The surface covered by the binder was a largely helical patch on Mini-ribonuclease 3 from a Tissierellia bacterium, combining aromatic and aliphatic side chains with several glutamates and a glutamine at the end of a helix. The binder was a nanobody of 118 residues. No binding was measured; every structure and outcome here was computed.

Target sequence: MGPKLAPVNRYSPLQLAYLGDGVYELYIRRYLLSQGFFSPGKLNKLAKNYVAAPAQSRVYLEIEERLSEEEKGFLRRGRNAKGGPGPASASAGEYRRATGLECLIGGLYVQGRQERIEEIMEMALEVLGKDYEEVE

Starting binder sequence: QVQLVESGGGLVQAGGSLRLSCAASGSILAFSASGWYRQAPGKERELVAAILSLSGITYYADSVKGRFTISRDNAKNTVYLQMNSLKPEDTAVYYCAAESPFRSTDYWGQGTQVTVSS

This is the structural model for those sequences.
């Protein structure tokens, strides 16, 4: 455990998404390294397929029904939060849903719910595995 | 809750072939690896073959190298073990297994019996 964090309700949805962005990416990087790829260029290319807003938006949509009411709350608050302009390569809806997913992961992290994060990250791999069959 | 279901076991004469199948309840790309273990009576469970989920890198036990081939069909969420040139010492219960990328527990099938008669 790192430095102590305040209770989750003290953070805005965008602060939780800020944290969740890093946590989500850490899990994806761990997965990709486990696959025996050694080229940093290959690793970076593959990671974008999981971490980019369109990918995170698909995860949001596919897993939402499998979440508790509290977890759905994190998704909605992150999706509905007023943020800056999204990346040019993503629709506004995709960017907002990606923020929602990151808010969920950040919220769970502040709550110390590591096992739940692991479950959700496995769901993300399941959802996004369908895309790799089509791309390569 | 991931479920793995094996099929394709049975009785075969030495020199013959069998193909084992392992159907997963979800995408096999959600695992870091999947593969086959076997256990003969009185012996420890041993790895037979494995395939990494995304890269497709394969590993084989020395005792089966050149005779067995692991493969997968991502569309069917199924992993296969093609077993050729079977020997009586290949007789065992064969288990499908999948490795979680993040959790400490692995997933296991129920096992399928392979019996090779001389």

Residues are numbered sequentially along each chain, not by an antibody convention. In the starting model, the binder's CDR1 loop lay against the target's Tyr31, Leu125 and Glu126, CDR2 gathered around the target's Gln35, and CDR3 reached from its Tyr27 to its Glu122. Each trial made replacements in the best binder so far, called the incumbent.

## Trial 1: positions 30 and 102

The model suggested that Ala30→Phe with Phe102→His left affinity far lower than before. In CDR1, Ala30 had rested against the target's Leu125 and Glu126, while Phe102 in CDR3 had nestled among the target's Tyr27, Tyr31, Glu118, Met121, Glu122 and Leu125. The variant could not be placed reliably on the target. Crowding at position 30 or a more polar ring at 102 could have been responsible.

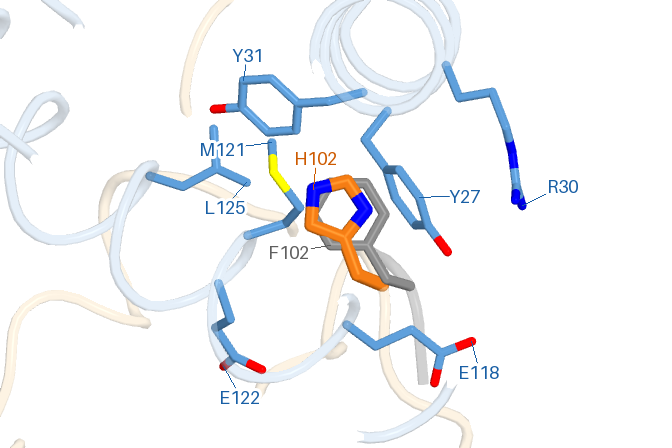
Phe102→His beside the target's Tyr27, Tyr31, Met121 and Leu125, with the old side chain gray, the new one orange and target residues blue. Only one of the repeated predictions is pictured each time, with dashes for its possible hydrogen bonds; the text goes by what most predictions agree on, which may be fewer bonds.

## Trial 2: positions 32, 53 and 107

The form carrying Ser32→Asp, Ser53→Arg and Tyr107→Phe was predicted to grip the target far less tightly. Both serines had made backbone hydrogen bonds with the target's Gln35, and Tyr107 in CDR3 had hydrogen-bonded to the target's Glu122. Phenylalanine lacks the hydroxyl for that bond, and two charges had arrived near the glutamine, but no dependable complex emerged to distinguish these effects.

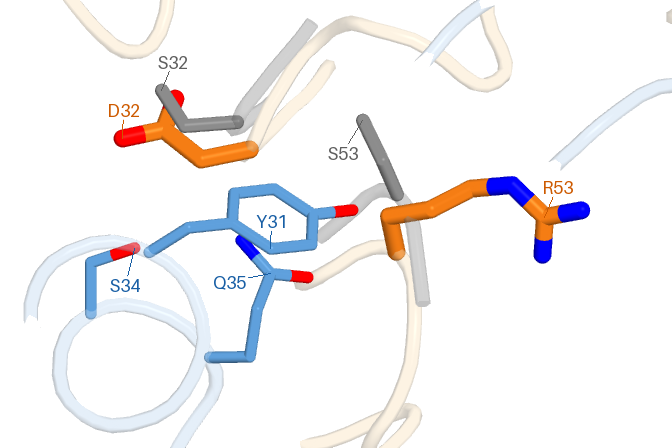
Ser32→Asp and Ser53→Arg near the target's Tyr31, Ser34 and Gln35.

## Trial 3: position 53

Given Ser53→Thr in CDR2, the variant was expected to fall short of the incumbent. Threonine kept the backbone hydrogen bond to the target's Gln35. However, the binder's Ser55 lost its packing and a backbone bond to that glutamine, and its Leu29 lost a backbone bond to the target's Tyr31. The added methyl group may have nudged the neighboring loops.

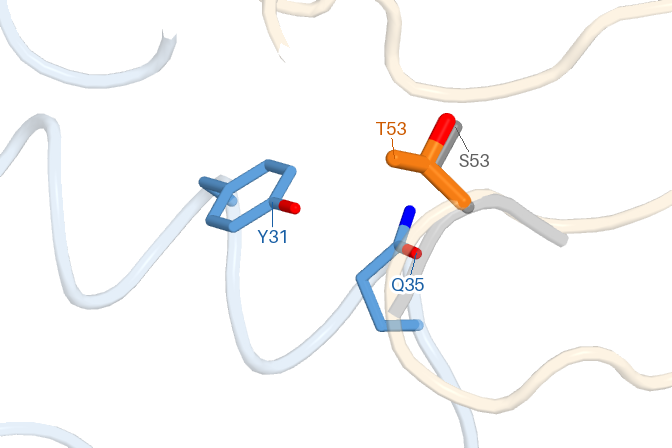
Ser53→Thr beside the target's Tyr31 and Gln35.

## Trial 4: position 52

With Leu52→Lys in place, the modelled binder appeared to outbind the incumbent. Leucine in CDR2 had simply packed against the target's Gln35. Lysine preserved that contact and added a hydrogen bond to the backbone of the target's Ser34. Its long, amine-tipped chain plausibly suited a helix end, where carbonyl groups are often free. This variant became the incumbent.

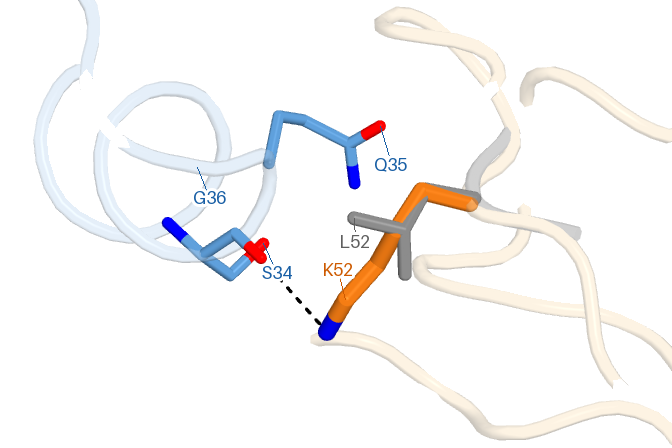
Leu52→Lys beside the target's Ser34, Gln35 and Gly36.

## Trial 5: positions 53 and 100

Under Ser53→Thr and Ser100→Ala, the predicted interface became weaker. Ser100 in CDR3 had hydrogen-bonded to the target's Glu122, which alanine, having no hydroxyl, only grazed. Thr53 retained its bond to the target's Gln35, but the binder's Leu29 again lost its bond to the target's Tyr31. Either replacement could have contributed.

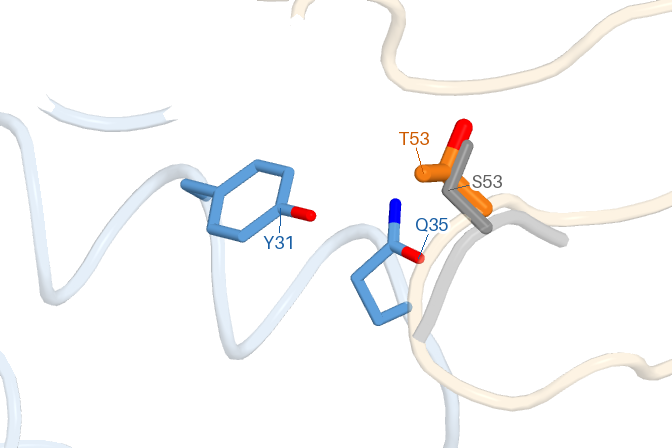
Ser53→Thr near the target's Tyr31 and Gln35.

## Trial 6: position 100

The model indicated that Ser100→Leu lowered affinity. Leucine packed against the target's Glu122 but could not hydrogen-bond through its side chain, and the binder's Tyr107 also lost its bond to that glutamate. New backbone bonds to it from the binder's Phe102 and Arg103 apparently did not compensate, suggesting that the carboxylate was better served by the two hydroxyls.

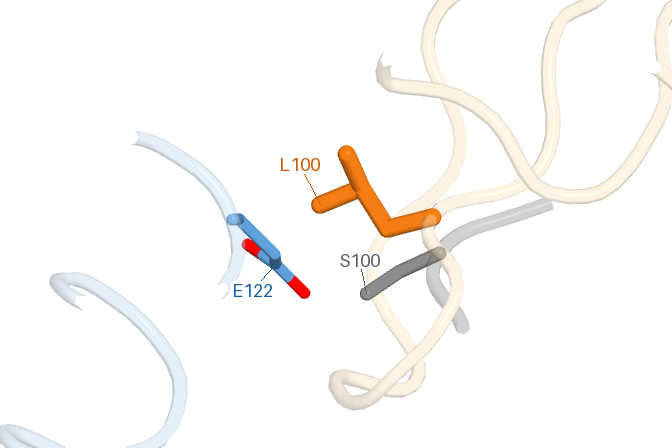
Ser100→Leu beside the target's Glu122.

## Trial 7: position 53

The Ser53→Thr form of the Lys52 incumbent was computed to hold the target less tightly. The bond to the target's Gln35 survived, but CDR1 shifted as in trial 5. Its Leu29 gained contact with the target's Lys130 while losing Tyr31's hydrogen bond and contact with Tyr132, and its Ala30 left the target's Leu125. Threonine alone was thus enough to produce that shift.

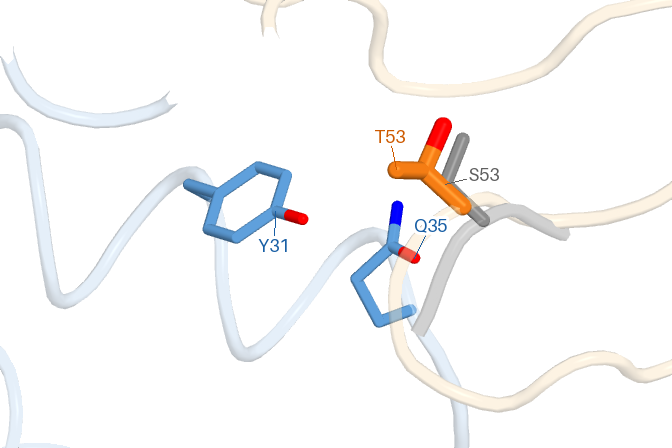
Ser53→Thr with the target's Tyr31 and Gln35.

## Trial 8: positions 32, 105 and 106

Given Ser32→Lys, Thr105→Ile and Asp106→Thr, the variant was expected to surpass the incumbent. Lys32 in CDR1 kept serine's backbone bond to the target's Gln35 and also packed against the target's Ser34. The two CDR3 positions had no lasting target contact before or after, though they might have influenced loop shape or overall charge. No single replacement could be credited, and all three were carried forward.

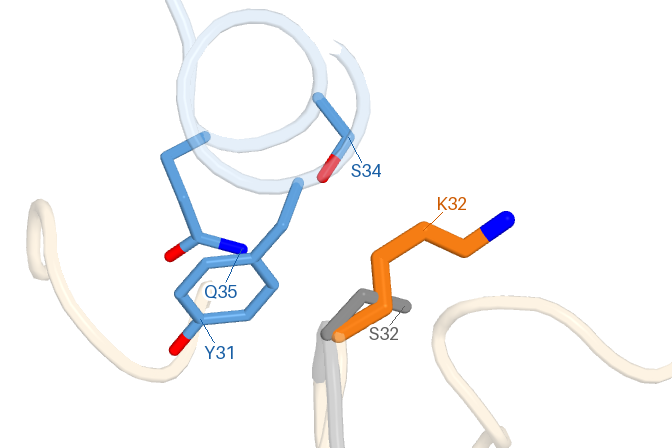
Ser32→Lys near the target's Tyr31, Ser34 and Gln35.

## Trial 9: position 53

With Ser53→Thr in place, the modelled binder appeared to underperform the new incumbent. Position 53 still bonded to the target's Gln35, and the binder's Arg103 regained a salt bridge with the target's Glu119 seen in the starting design. That seemingly did not offset CDR1's loss of the bond to the target's Tyr31 and of packing against its Tyr132 and Leu125.

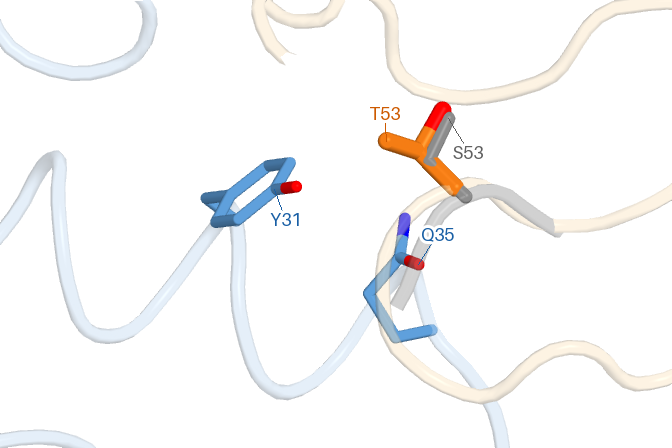
Ser53→Thr next to the target's Tyr31 and Gln35.

## Trial 10: positions 27 and 101

Under Ser27→His and Pro101→Val, the predicted interface became much weaker. In CDR1, histidine gave up serine's contact with the target's Glu126, instead touching its Lys130 and bonding to the backbone of its Gly129. In CDR3, valine kept proline's packing against the target's Tyr31 and Leu125 and made a backbone bond to its Glu122. However, the binder's Ser100 and Tyr107 both lost their bonds to that glutamate, and Phe102 left the target's Tyr31. Proline's rigid ring may have organized the loop, although it was not replaced alone.

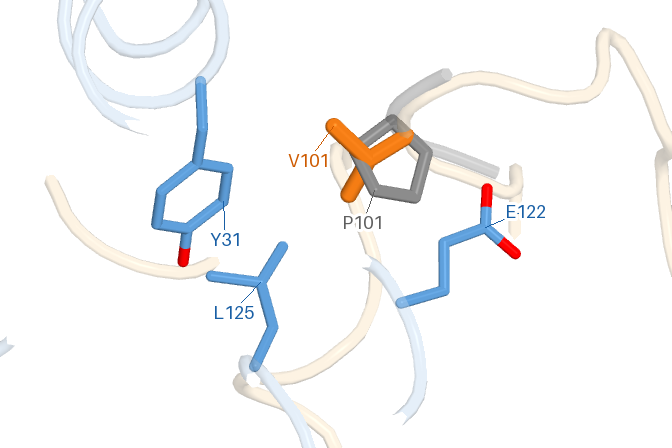
Pro101→Val beside the target's Tyr31, Glu122 and Leu125.

## Trial 11: positions 34 and 53

The model suggested that Ser34→Met with Ser53→Thr raised affinity. The binder's position 34, in CDR1, made no persistent target contact as either residue, and Thr53 kept the usual bond to the target's Gln35. The binder's Phe102 gained contact with the target's Arg30 and Ala30 left the target's Leu125, but this time Leu29 kept its bond to the target's Tyr31.

Only Met34 distinguished this variant from that of trial 9, so it made the difference in the presence of threonine, perhaps by supporting the loops from within. Both replacements entered the incumbent.

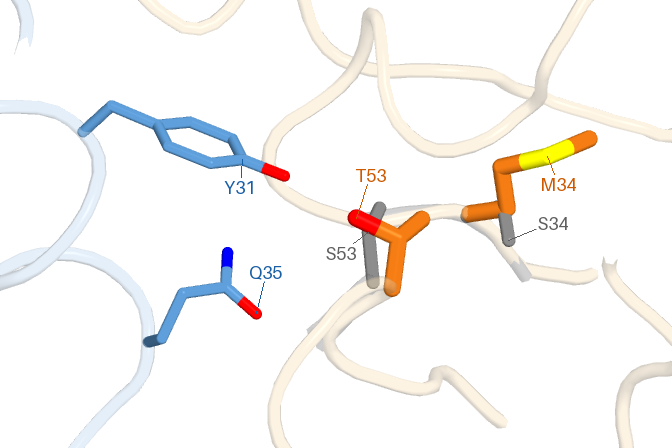
Ser53→Thr and Ser34→Met, shown with the target's Tyr31 and Gln35.

## Trial 12: positions 27, 55 and 101

The form carrying Ser27→Phe, Ser55→Gly and Pro101→Asn was predicted to grip far less tightly. Ser27 had touched the target's Glu126 and Gly129, Ser55 had bonded to its Gln35, and Pro101 had packed against its Tyr31, Glu122 and Leu125. The variant yielded no trustworthy binding geometry. Added bulk in CDR1 or greater flexibility in the other two loops might explain this.

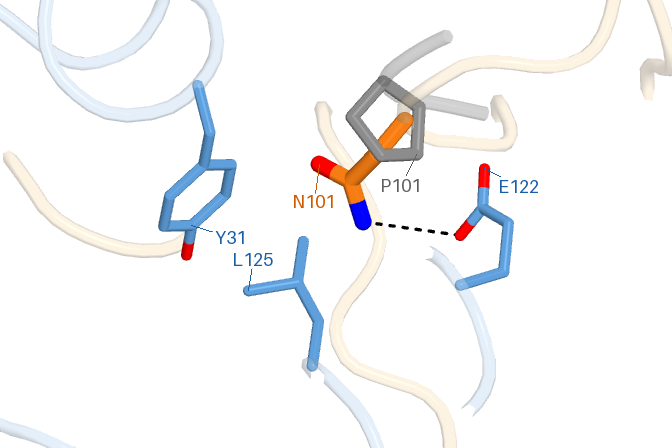
Pro101→Asn near the target's Tyr31, Glu122 and Leu125.

## Trial 13: positions 29 and 100

Given Leu29→Phe and Ser100→Lys, the variant was expected to bind less well than the incumbent. Phenylalanine reproduced leucine's backbone bond to the target's Tyr31 and its packing against the target's Gly129 and Tyr132. Lysine, despite its complementary charge, merely packed against the target's Glu122, and the bonds from the binder's positions 100 and 107 disappeared. The resemblance to trial 6 pointed toward position 100, without clearing Phe29.

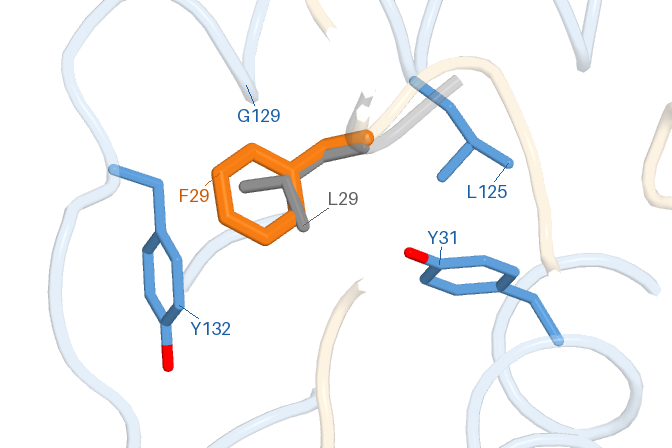
Leu29→Phe among the target's Tyr31, Leu125, Gly129 and Tyr132.

## Trial 14: positions 27 and 102

With Ser27→Pro and Phe102→Met in place, the modelled binder appeared to trail the incumbent. Proline retained serine's contacts and added the target's Lys130. Methionine occupied much of phenylalanine's site and touched the target's Glu122, but lost the target's Arg30 and Tyr31. A flexible chain may have filled this space less well than a flat ring, though proline could also have contributed.

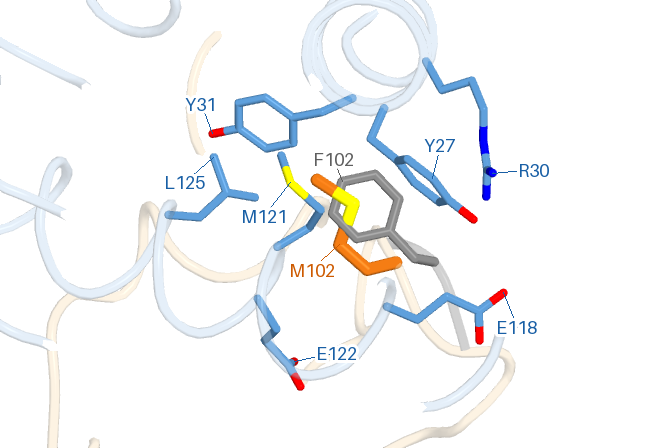
Phe102→Met among the target's Tyr27, Arg30, Tyr31, Met121 and Leu125.

## Trial 15: position 54

Under Leu54→Gly, the predicted interface became far weaker. Leucine in CDR2 had packed against the target's Tyr31 and Gln35, whereas glycine kept only the backbone bond to the glutamine. The binder's Thr53 also lost its bond there, and CDR1 lost packing against the target's Gly129 and Tyr132. Leucine probably both covered hydrophobic surface and steadied the loops.

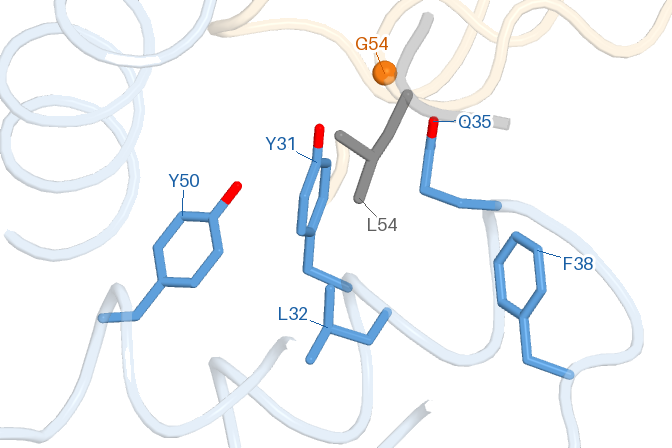
Leu54→Gly near the target's Tyr31, Leu32, Gln35, Phe38 and Tyr50.

## The resulting design

The best design overall came from trial 11 and carried Ser32→Lys, Ser34→Met, Leu52→Lys, Ser53→Thr, Thr105→Ile and Asp106→Thr. Its interface was modelled with confidence, and it was predicted to bind far better than the starting nanobody.

Final binder sequence: QVQLVESGGGLVQAGGSLRLSCAASGSILAFKAMGWYRQAPGKERELVAAIKTLSGITYYADSVKGRFTISRDNAKNTVYLQMNSLKPEDTAVYYCAAESPFRSITYWGQGTQVTVSS

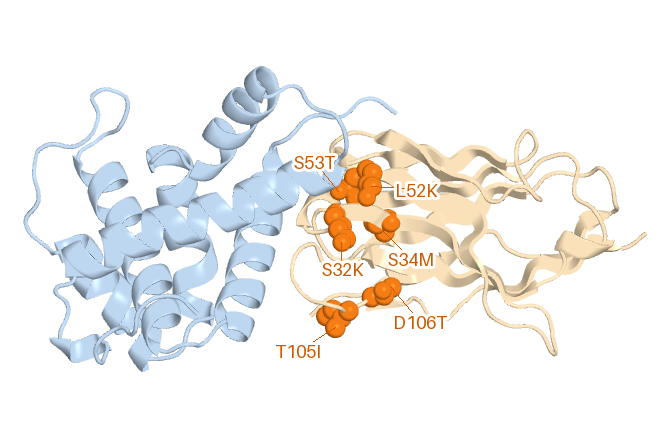
The final complex, with the target pale blue, the binder pale orange and side chains that differ from the start as orange spheres.

## What the target wanted

Around the target's Gln35, the predictions favored backbone hydrogen bonds from binder positions 32 and 53 to 55, with leucine at 54 covering the target's Tyr31. Lysine suited position 52, where it reached the backbone of the target's Ser34, and Lys32 belonged to a favorable group of replacements. At the target's Glu122, the predictions favored hydroxyls from the binder's Ser100 and Tyr107. The best designs also kept Pro101 and an aromatic Phe102 against the target's Tyr31 and Leu125, although neither was tested alone.

The predictions argued against stripping the side chain from binder position 54, exchanging Ser100 for a larger residue without a hydroxyl, or disturbing the backbone bond from the binder's Leu29 to the target's Tyr31. Threonine at 53 was favored only alongside the binder's Met34, a residue that had no steady contact with the target.